User: What is the target, and where does the binder sit?

Model: It is MORN repeat-containing protein 2, isoform X4, from Eumetazoa, possibly just one domain. The binder, a nanobody, is modelled against a surface of strands and their connecting loops. Every structure and ranking here is a computer prediction, with no experiment behind it.

User: The target sequence is: MLPAMAGHDVFKVSFVFPNKDKYDGECTRTPDGVLERNGNGVHTTPNGITYKGNWKNDKMNGLGRLEHPSGAVYEGEFKDNMFHGTGTYTFPNGAKYIGNFNENKRPGTQTFLH

The starting nanobody is: QVQLVETGGGLVQAGGSLRLSCAASGNLSGINLLGWYRQAPGKQRELVAAILPNGATDYADSVQGRFTISRDNAKNAVYLQMNSLTPEDTAVYFCNAQSMGLGPDSSDDEYWGQGTQVTVSS

The predicted pose of the binder on its target:
């Protein structure tokens, strides 16, 4: 039995989740046999949220574009499902903010942890 | 999961001011946009003001310079200070929160308050 191609630890899938989300893109298999989104892929929800970009260990990580049905769009860096680094946020009315996102954190929340 | 409750609406004369408040409760992790929308009779709901977690804001052109959105993260509250009000600002104002969670356990991506009426008389 060959592994899923020598030199290809990543393979492509088209998958529909129980909640009717869909993923079309690259996956890897954990040592326990669990499939994880890893590499480039598109995830869509029934409500119209769409993410196209990089995944790492089942999380949005790297460069990507996330669109919300309200018209809000984030395009830029992600870290572990959060806006991170530099990016462009388009508000529902089309206005844009270009700047730095610190893991999409709320400033006041960090104050309470001290 | 997230509840939003607006207060501060009412009747005010043109040129006056009101301050709307929105208290948020529940699991607020993952919320990445807070804002105010309004809907006048016979019109579509429109974005009035929005604020990102890092403090960046956006305003509708019709309210720029008159309205100010702010947030108090310690109280989980968002505010809309409305100055120089005109009859065209008459509407129901809704607090809104958006989440961008993805995955099999995600069920809600947007939350709305019940709305608060603002009426501006001549």
């Amino acid at each position: 039995m060959l592994p899923a191609m020598a030199g290809h630890d990543v393979f492509k899938v088209s998958f529909v989740f129980p909640n009717k989300d869909k993923y079309d893109g690259e996956c890897t298999r954990t040592p326990d046999g669990v499939l994880e989104r890893n590499g480039n892929g598109v995830h869509t929800t029934p409500n119209g949220i769409t993410y196209k970009g990089n995944w790492k260990n089942d999380k949005m990580n790297g460069l990507g574009r996330l669109e919300h049905p309200s018209g809000a769009v984030y395009e830029g860096e992600f870290k572990d499902n959060m806006f991170h680094g530099t990016g462009t946020y388009t508000f529902p009315n089309g206005a844009k903010y270009i700047g730095n996102f610190n893991e999409n954190k709320r400033p006041g929340t960090q104050t309470f942890l001290h | 999961q997230v509840q939003l409750v607006e207060t501060g609406g009412g009747l005010v004369q043109a040129g006056g001011s009101l301050r709307l408040s929105c208290a948020a409760s529940g699991n607020l992790s993952g919320i990445n946009l807070l804002g105010w929308y309004r809907q006048a009779p016979g019109k579509q709901r429109e974005l009035v003001a929005a604020i990102l977690p890092n403090g960046a804001t956006d305003y509708a052109d019709s309210v720029q310079g008159r309205f100010t959105i702010s947030r108090d993260n310690a109280k989980n509250a968002v505010y809309l200070q409305m100055n120089s009000l005109t009859p065209e600002d008459t509407a129901v104002y809704f607090c809104n929160a958006q989440s961008m969670g993805l995955g099999p356990d995600s069920s809600d991506d947007e939350y709305w308050g019940q709305g608060t009426q603002v009426t501006v008389s001549s």

Numbering is sequential along each chain, with no antibody scheme. Each step mutates the parent, the best design so far. What do Q98S and G103L in CDR3 do?

Model: The variant ranks far lower. Binder Q98 lies against target H68 and hydrogen-bonds to target S70, while the G103 backbone bonds to target N19. Neither replacement keeps a steady contact. Serine may be too short, and leucine may restrict a backbone that needs glycine's freedom.

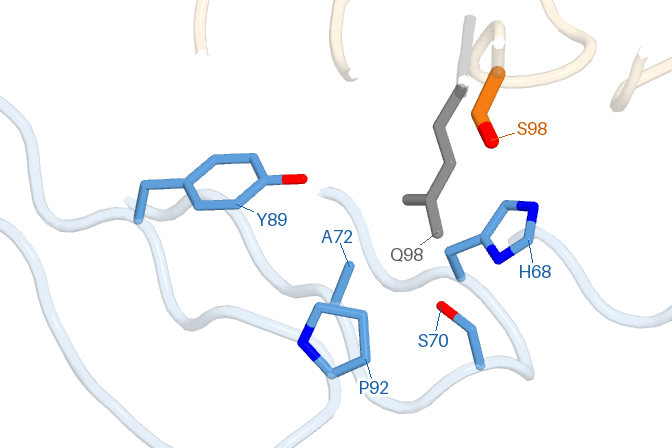
Q98S near target H68 and S70, with the old side chain gray, the new one orange and target residues blue. Dashes in these pictures mark polar contacts in a single prediction; the description keeps to bonds found in a majority of the models.

User: What about N32D, D58K and L102R?

Model: These rank far lower too, and no reliable pose emerges. In the parent, binder N32 meets target F83, D58 meets target F91 and N93, and L102 rests on target H43, Y51 and M60. Adding or reversing charge beside these largely nonpolar surfaces is plausibly costly.

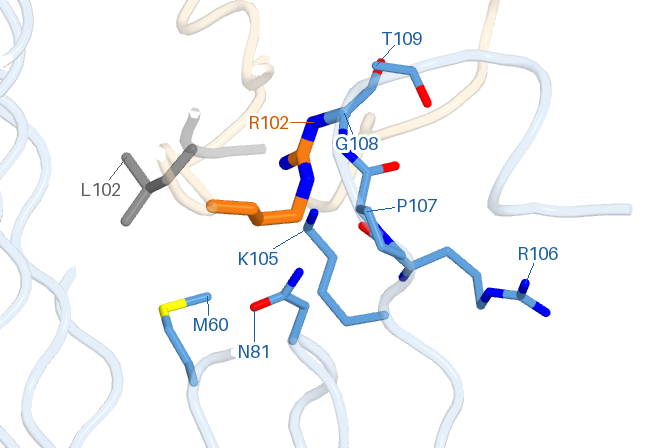
L102R with target M60, N81 and R106.

User: And P53N in CDR2 with G101R in CDR3?

Model: This pair ranks higher and becomes the parent. Binder P53 leans on target N104 and R106, whereas asparagine only grazes target E103. Binder position 101 has no steady partner before or after, so the contacts don't explain the gain.

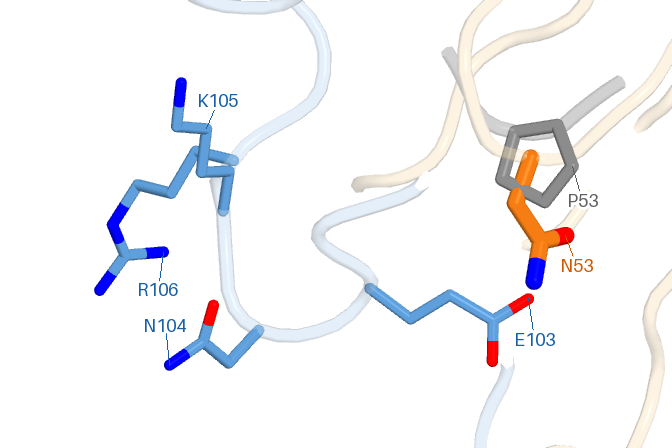
P53N beside target E103, N104 and R106.

User: How do N54R and L102I fare?

Model: They rank about level, so the parent stays. Binder R54 keeps asparagine's hydrogen bond to the target N100 backbone and touches target F101. Binder I102 holds leucine's partners, target H43, I49, Y51 and M60, and adds W55. That patch seems to accept either hydrophobic shape.

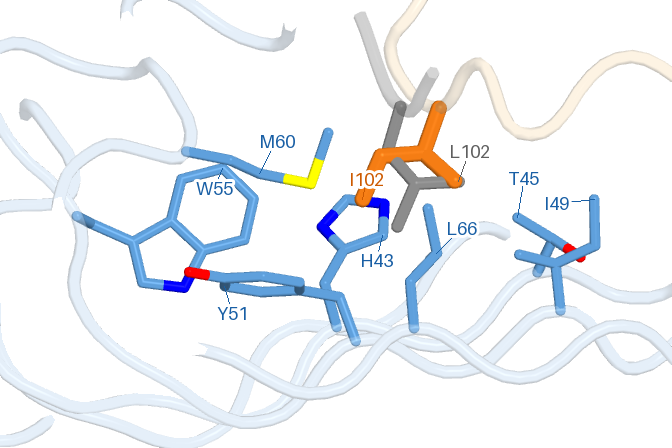
L102I among target H43, I49, Y51, W55 and M60.

User: What happens with L33M, T57V and L102F?

Model: The design ranks higher, and all three carry forward. Binder F102 keeps leucine's contacts and also reaches target T45 and W55, suggesting that a broad ring fills this aromatic-rich patch better. In CDR1, M33 retains target F91 and P92 but loses Y89. Binder V57, like threonine, just brushes target F91. No mutation can take sole credit.

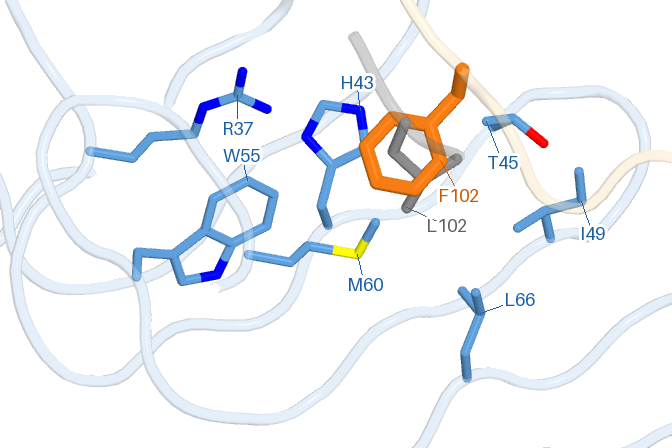
L102F among target H43, T45, I49, W55 and M60.

User: How about D58N with M100L?

Model: Far lower is where they rank. Binder N58 preserves aspartate's contact with target F91 and its hydrogen bond to N93. Binder M100, however, spans target L66, H68, A72, V73, F83 and Y89, while leucine meets only M60, L66 and F83. Methionine's longer, unbranched chain may fit better. Binder M33 also loses target F91, and binder D109 loses its backbone bond to target H68.

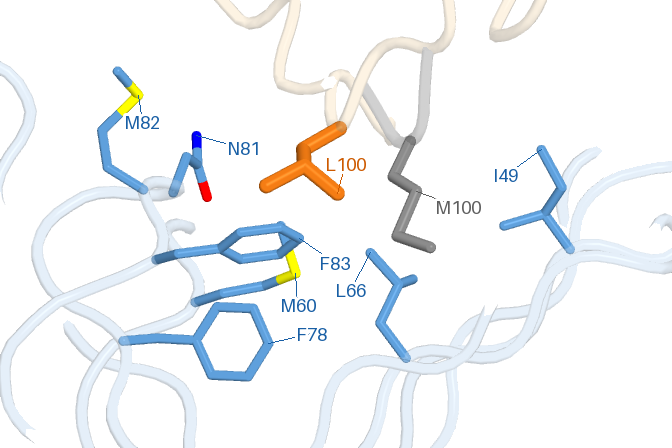
M100L near target M60, L66 and F83.

User: What of L52R and S107E?

Model: The result ranks far lower, with no trustworthy pose. The parent's L52 in CDR2 sits on target Y89 and F91, while its S107 in CDR3 merely skims target N47. Putting a charge into that hydrophobic contact is the likelier problem, though this is an inference.

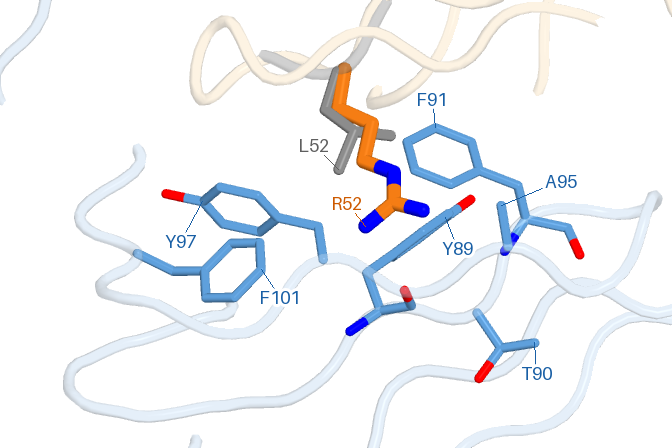
L52R, overlaid on the parent's pose, by target Y89 and F91.

User: And N54T with S107P?

Model: That combination ranks lower. Binder T54 keeps target F101 and adds Y97, but loses the hydrogen bond to the target N100 backbone, perhaps for lack of reach. Binder P107 gives up serine's faint touch on target N47, and binder M33 slips off target F91 and P92.

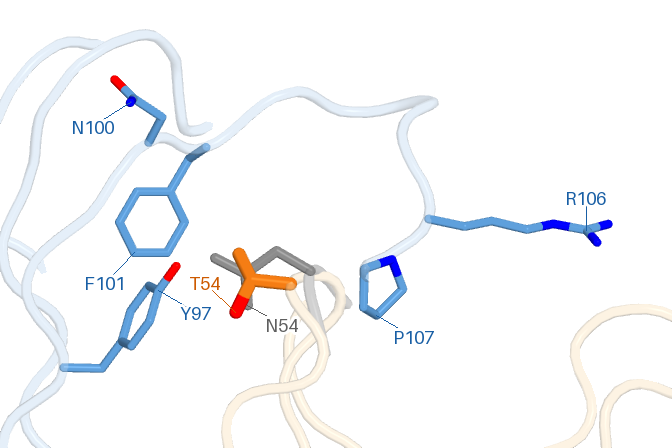
N54T near target Y97, N100 and F101.

User: What do A56F and M100Y do?

Model: They rank far lower. Binder A56 touches only target Y97, and phenylalanine adds F91, Q110 and F112. Binder Y100 gains target I49 but loses A72, V73 and Y89. The pose shifts, pulling binder M33 from target F91 and P92. The rings may be too bulky for the parent's arrangement.

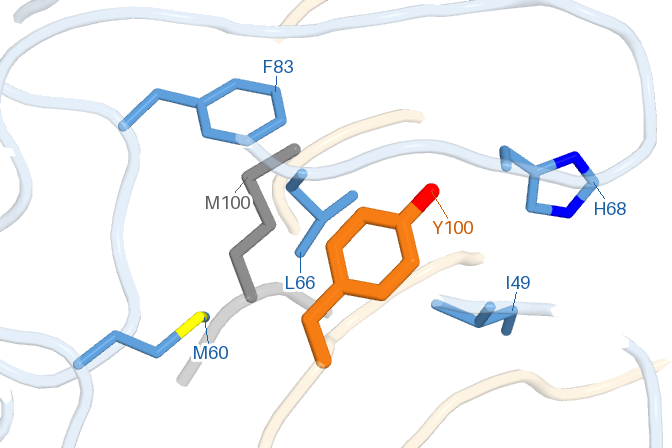
M100Y near target L66, H68 and F83, with the parent overlaid on the new pose.

User: What if M100L comes with F102L?

Model: The ranking is lower. Binder L100 retains just target L66 and F83, and binder L102 lets go of target T45 and W55. Both CDR3 side chains stay hydrophobic but cover less of the target, which suggests that shape and reach matter too.

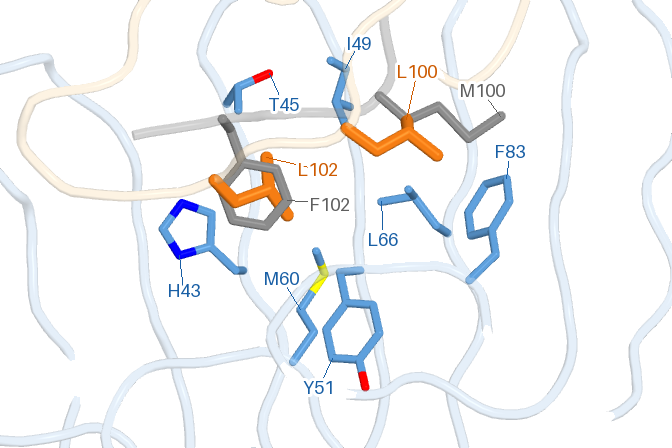
F102L and M100L among target H43, Y51, L66 and F83.

User: And V57T, D58N and M100L together?

Model: This variant also ranks lower. Binder T57 only grazes target F91 and F112, N58 keeps aspartate's partners, and L100 again holds only target L66 and F83. The contacts don't explain why the drop is smaller than without V57T.

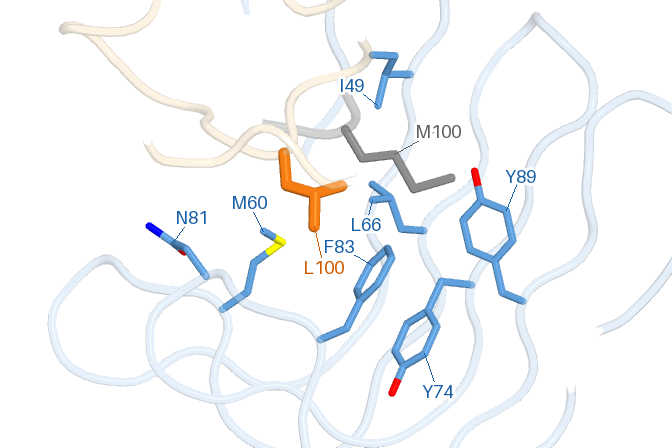
M100L near target L66, F83 and Y89.

User: How does D58N, M100L and F102L compare?

Model: It ranks lower than the parent. Binder N58 keeps its contacts, L102 loses target T45, and L100 shrinks to target L66 and F83. Every M100L variant so far falls behind and separates binder M33 from target F91. That casts suspicion on leucine at 100, although it never appears alone.

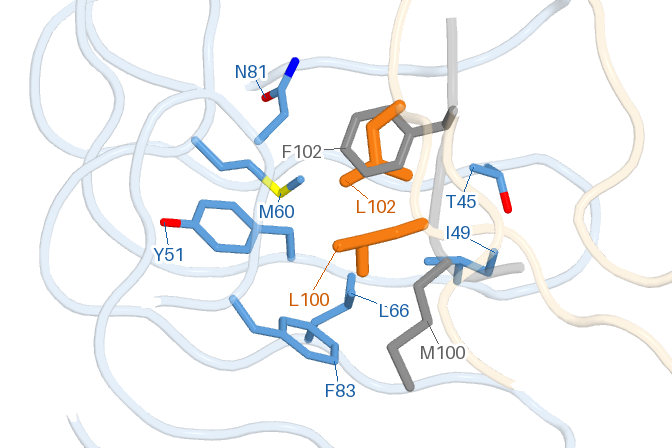
F102L and M100L among target T45, Y51, L66 and F83.

User: What about M33V, N53L and D58H?

Model: Together they rank far lower. The pose moves, and binder V33 trades target F91 and P92 for F83 and Y89. Binder L53 finds target M82 and E103, where asparagine has no steady partner, and H58 keeps aspartate's contacts. Framework L47 leaves target P92 and N93, and binder Q98 loses its bond to target S70. The new contacts apparently don't compensate.

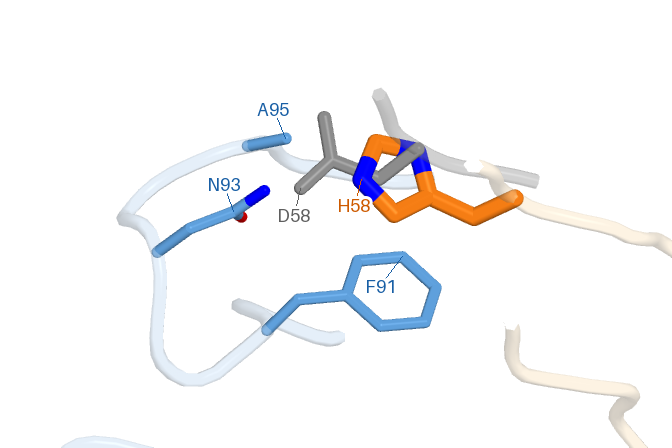
D58H beside target F91, N93 and A95.

User: And S29Y, N32D and A50I?

Model: These mutations rank far lower. Binder Y29 bonds to the target D80 backbone, where serine has no steady contact, and D32 stays on target F83. Binder I50 adds target P92 to alanine's F91, but the pose shifts and binder M33 loses both. Isoleucine may crowd that corner, or aspartate may sit poorly against a ring.

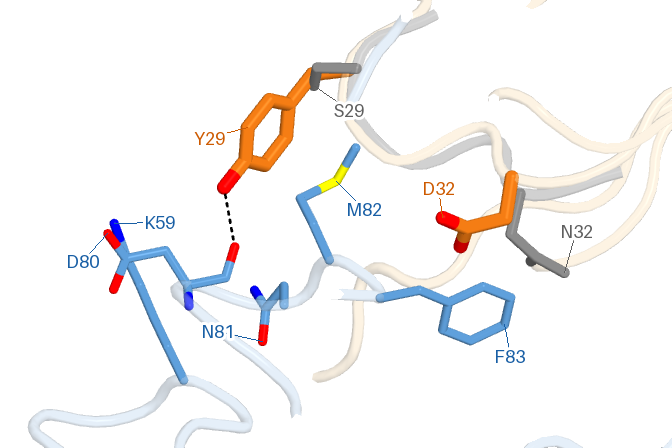
S29Y and N32D near target D80 and F83, with the parent overlaid on the new pose.

User: What comes of S29V, G55R and D58N?

Model: A far lower ranking. Binder positions 29 and 55 lack steady contacts before and after, and N58 keeps target F91 and N93. Still, the pose changes, with binder M33 leaving target F91 and binder M100 leaving target H68. Local contacts don't explain this, though losing glycine could strain CDR2.

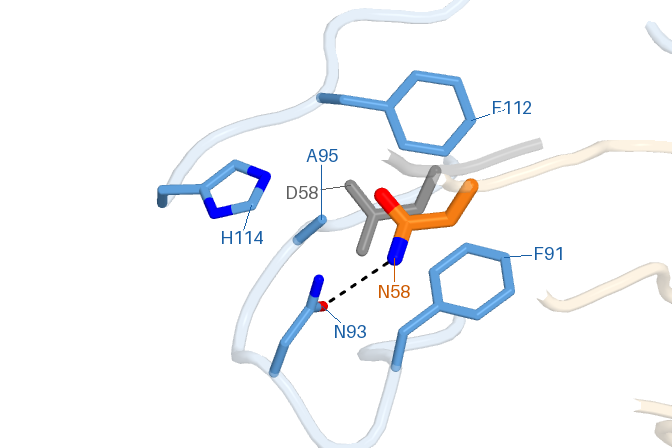
D58N beside target F91, N93 and A95.

User: How do N32L, F102L and D109W do?

Model: They rank far lower. Binder L32 adds target Y89 to F83, while L102 swaps target T45 and W55 for L66. Binder W109 keeps target I49 and H68 and adds T45 and P69, but the backbone bond to H68 disappears. Its bulk may contribute to a shifted pose, in which binder M100 loses target H68 and A72.

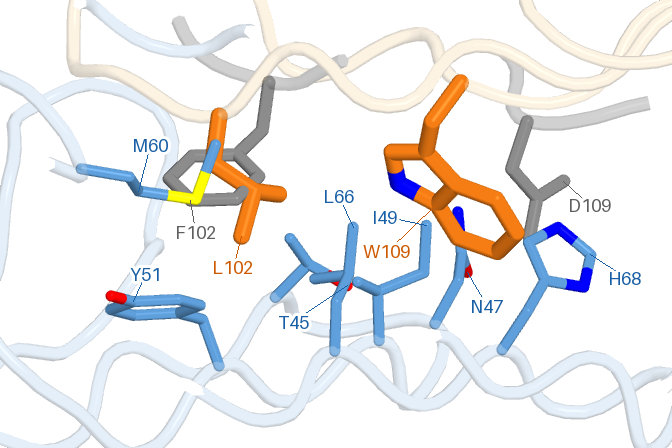
F102L and D109W among target T45, I49, Y51 and H68.

User: Which design comes out best?

Model: The one carrying L33M, P53N, T57V, G101R and L102F. It ranks higher than the start, and its predicted interface is moderately confident.

Its sequence is: QVQLVETGGGLVQAGGSLRLSCAASGNLSGINMLGWYRQAPGKQRELVAAILNNGAVDYADSVQGRFTISRDNAKNAVYLQMNSLTPEDTAVYFCNAQSMRFGPDSSDDEYWGQGTQVTVSS

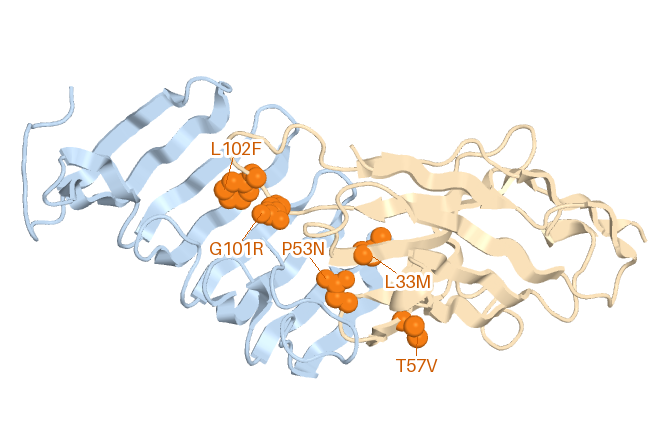
The final complex, with the target pale blue, the binder pale orange and side chains that differ from the start as orange spheres.

User: So what does this target want from a binder?

Model: The predictions favor hydrophobic coverage of neighboring patches, though mutations come in groups, so individual preferences are inferred. In CDR3, they favor phenylalanine at binder 102, against target H43, T45, I49, Y51, W55 and M60, and flexible methionine at binder 100, reaching from target L66 and H68 to F83 and Y89. Around target F91, they favor binder M33 and L52, with small alanines at 50 and 56 and framework L47 on target P92 and N93.

The favored polar contacts are binder Q98 to target S70, binder N54 to the target N100 backbone, binder D58 to target N93, and the backbones of binder G103 and D109 to target N19 and H68, respectively.

The predictions argue against arginine at binder 52 or 102, leucine or tyrosine at 100, shortening Q98, and added bulk at 50, 56, 103 or 109. Here, designs that gain contacts while shifting the pose consistently rank far lower.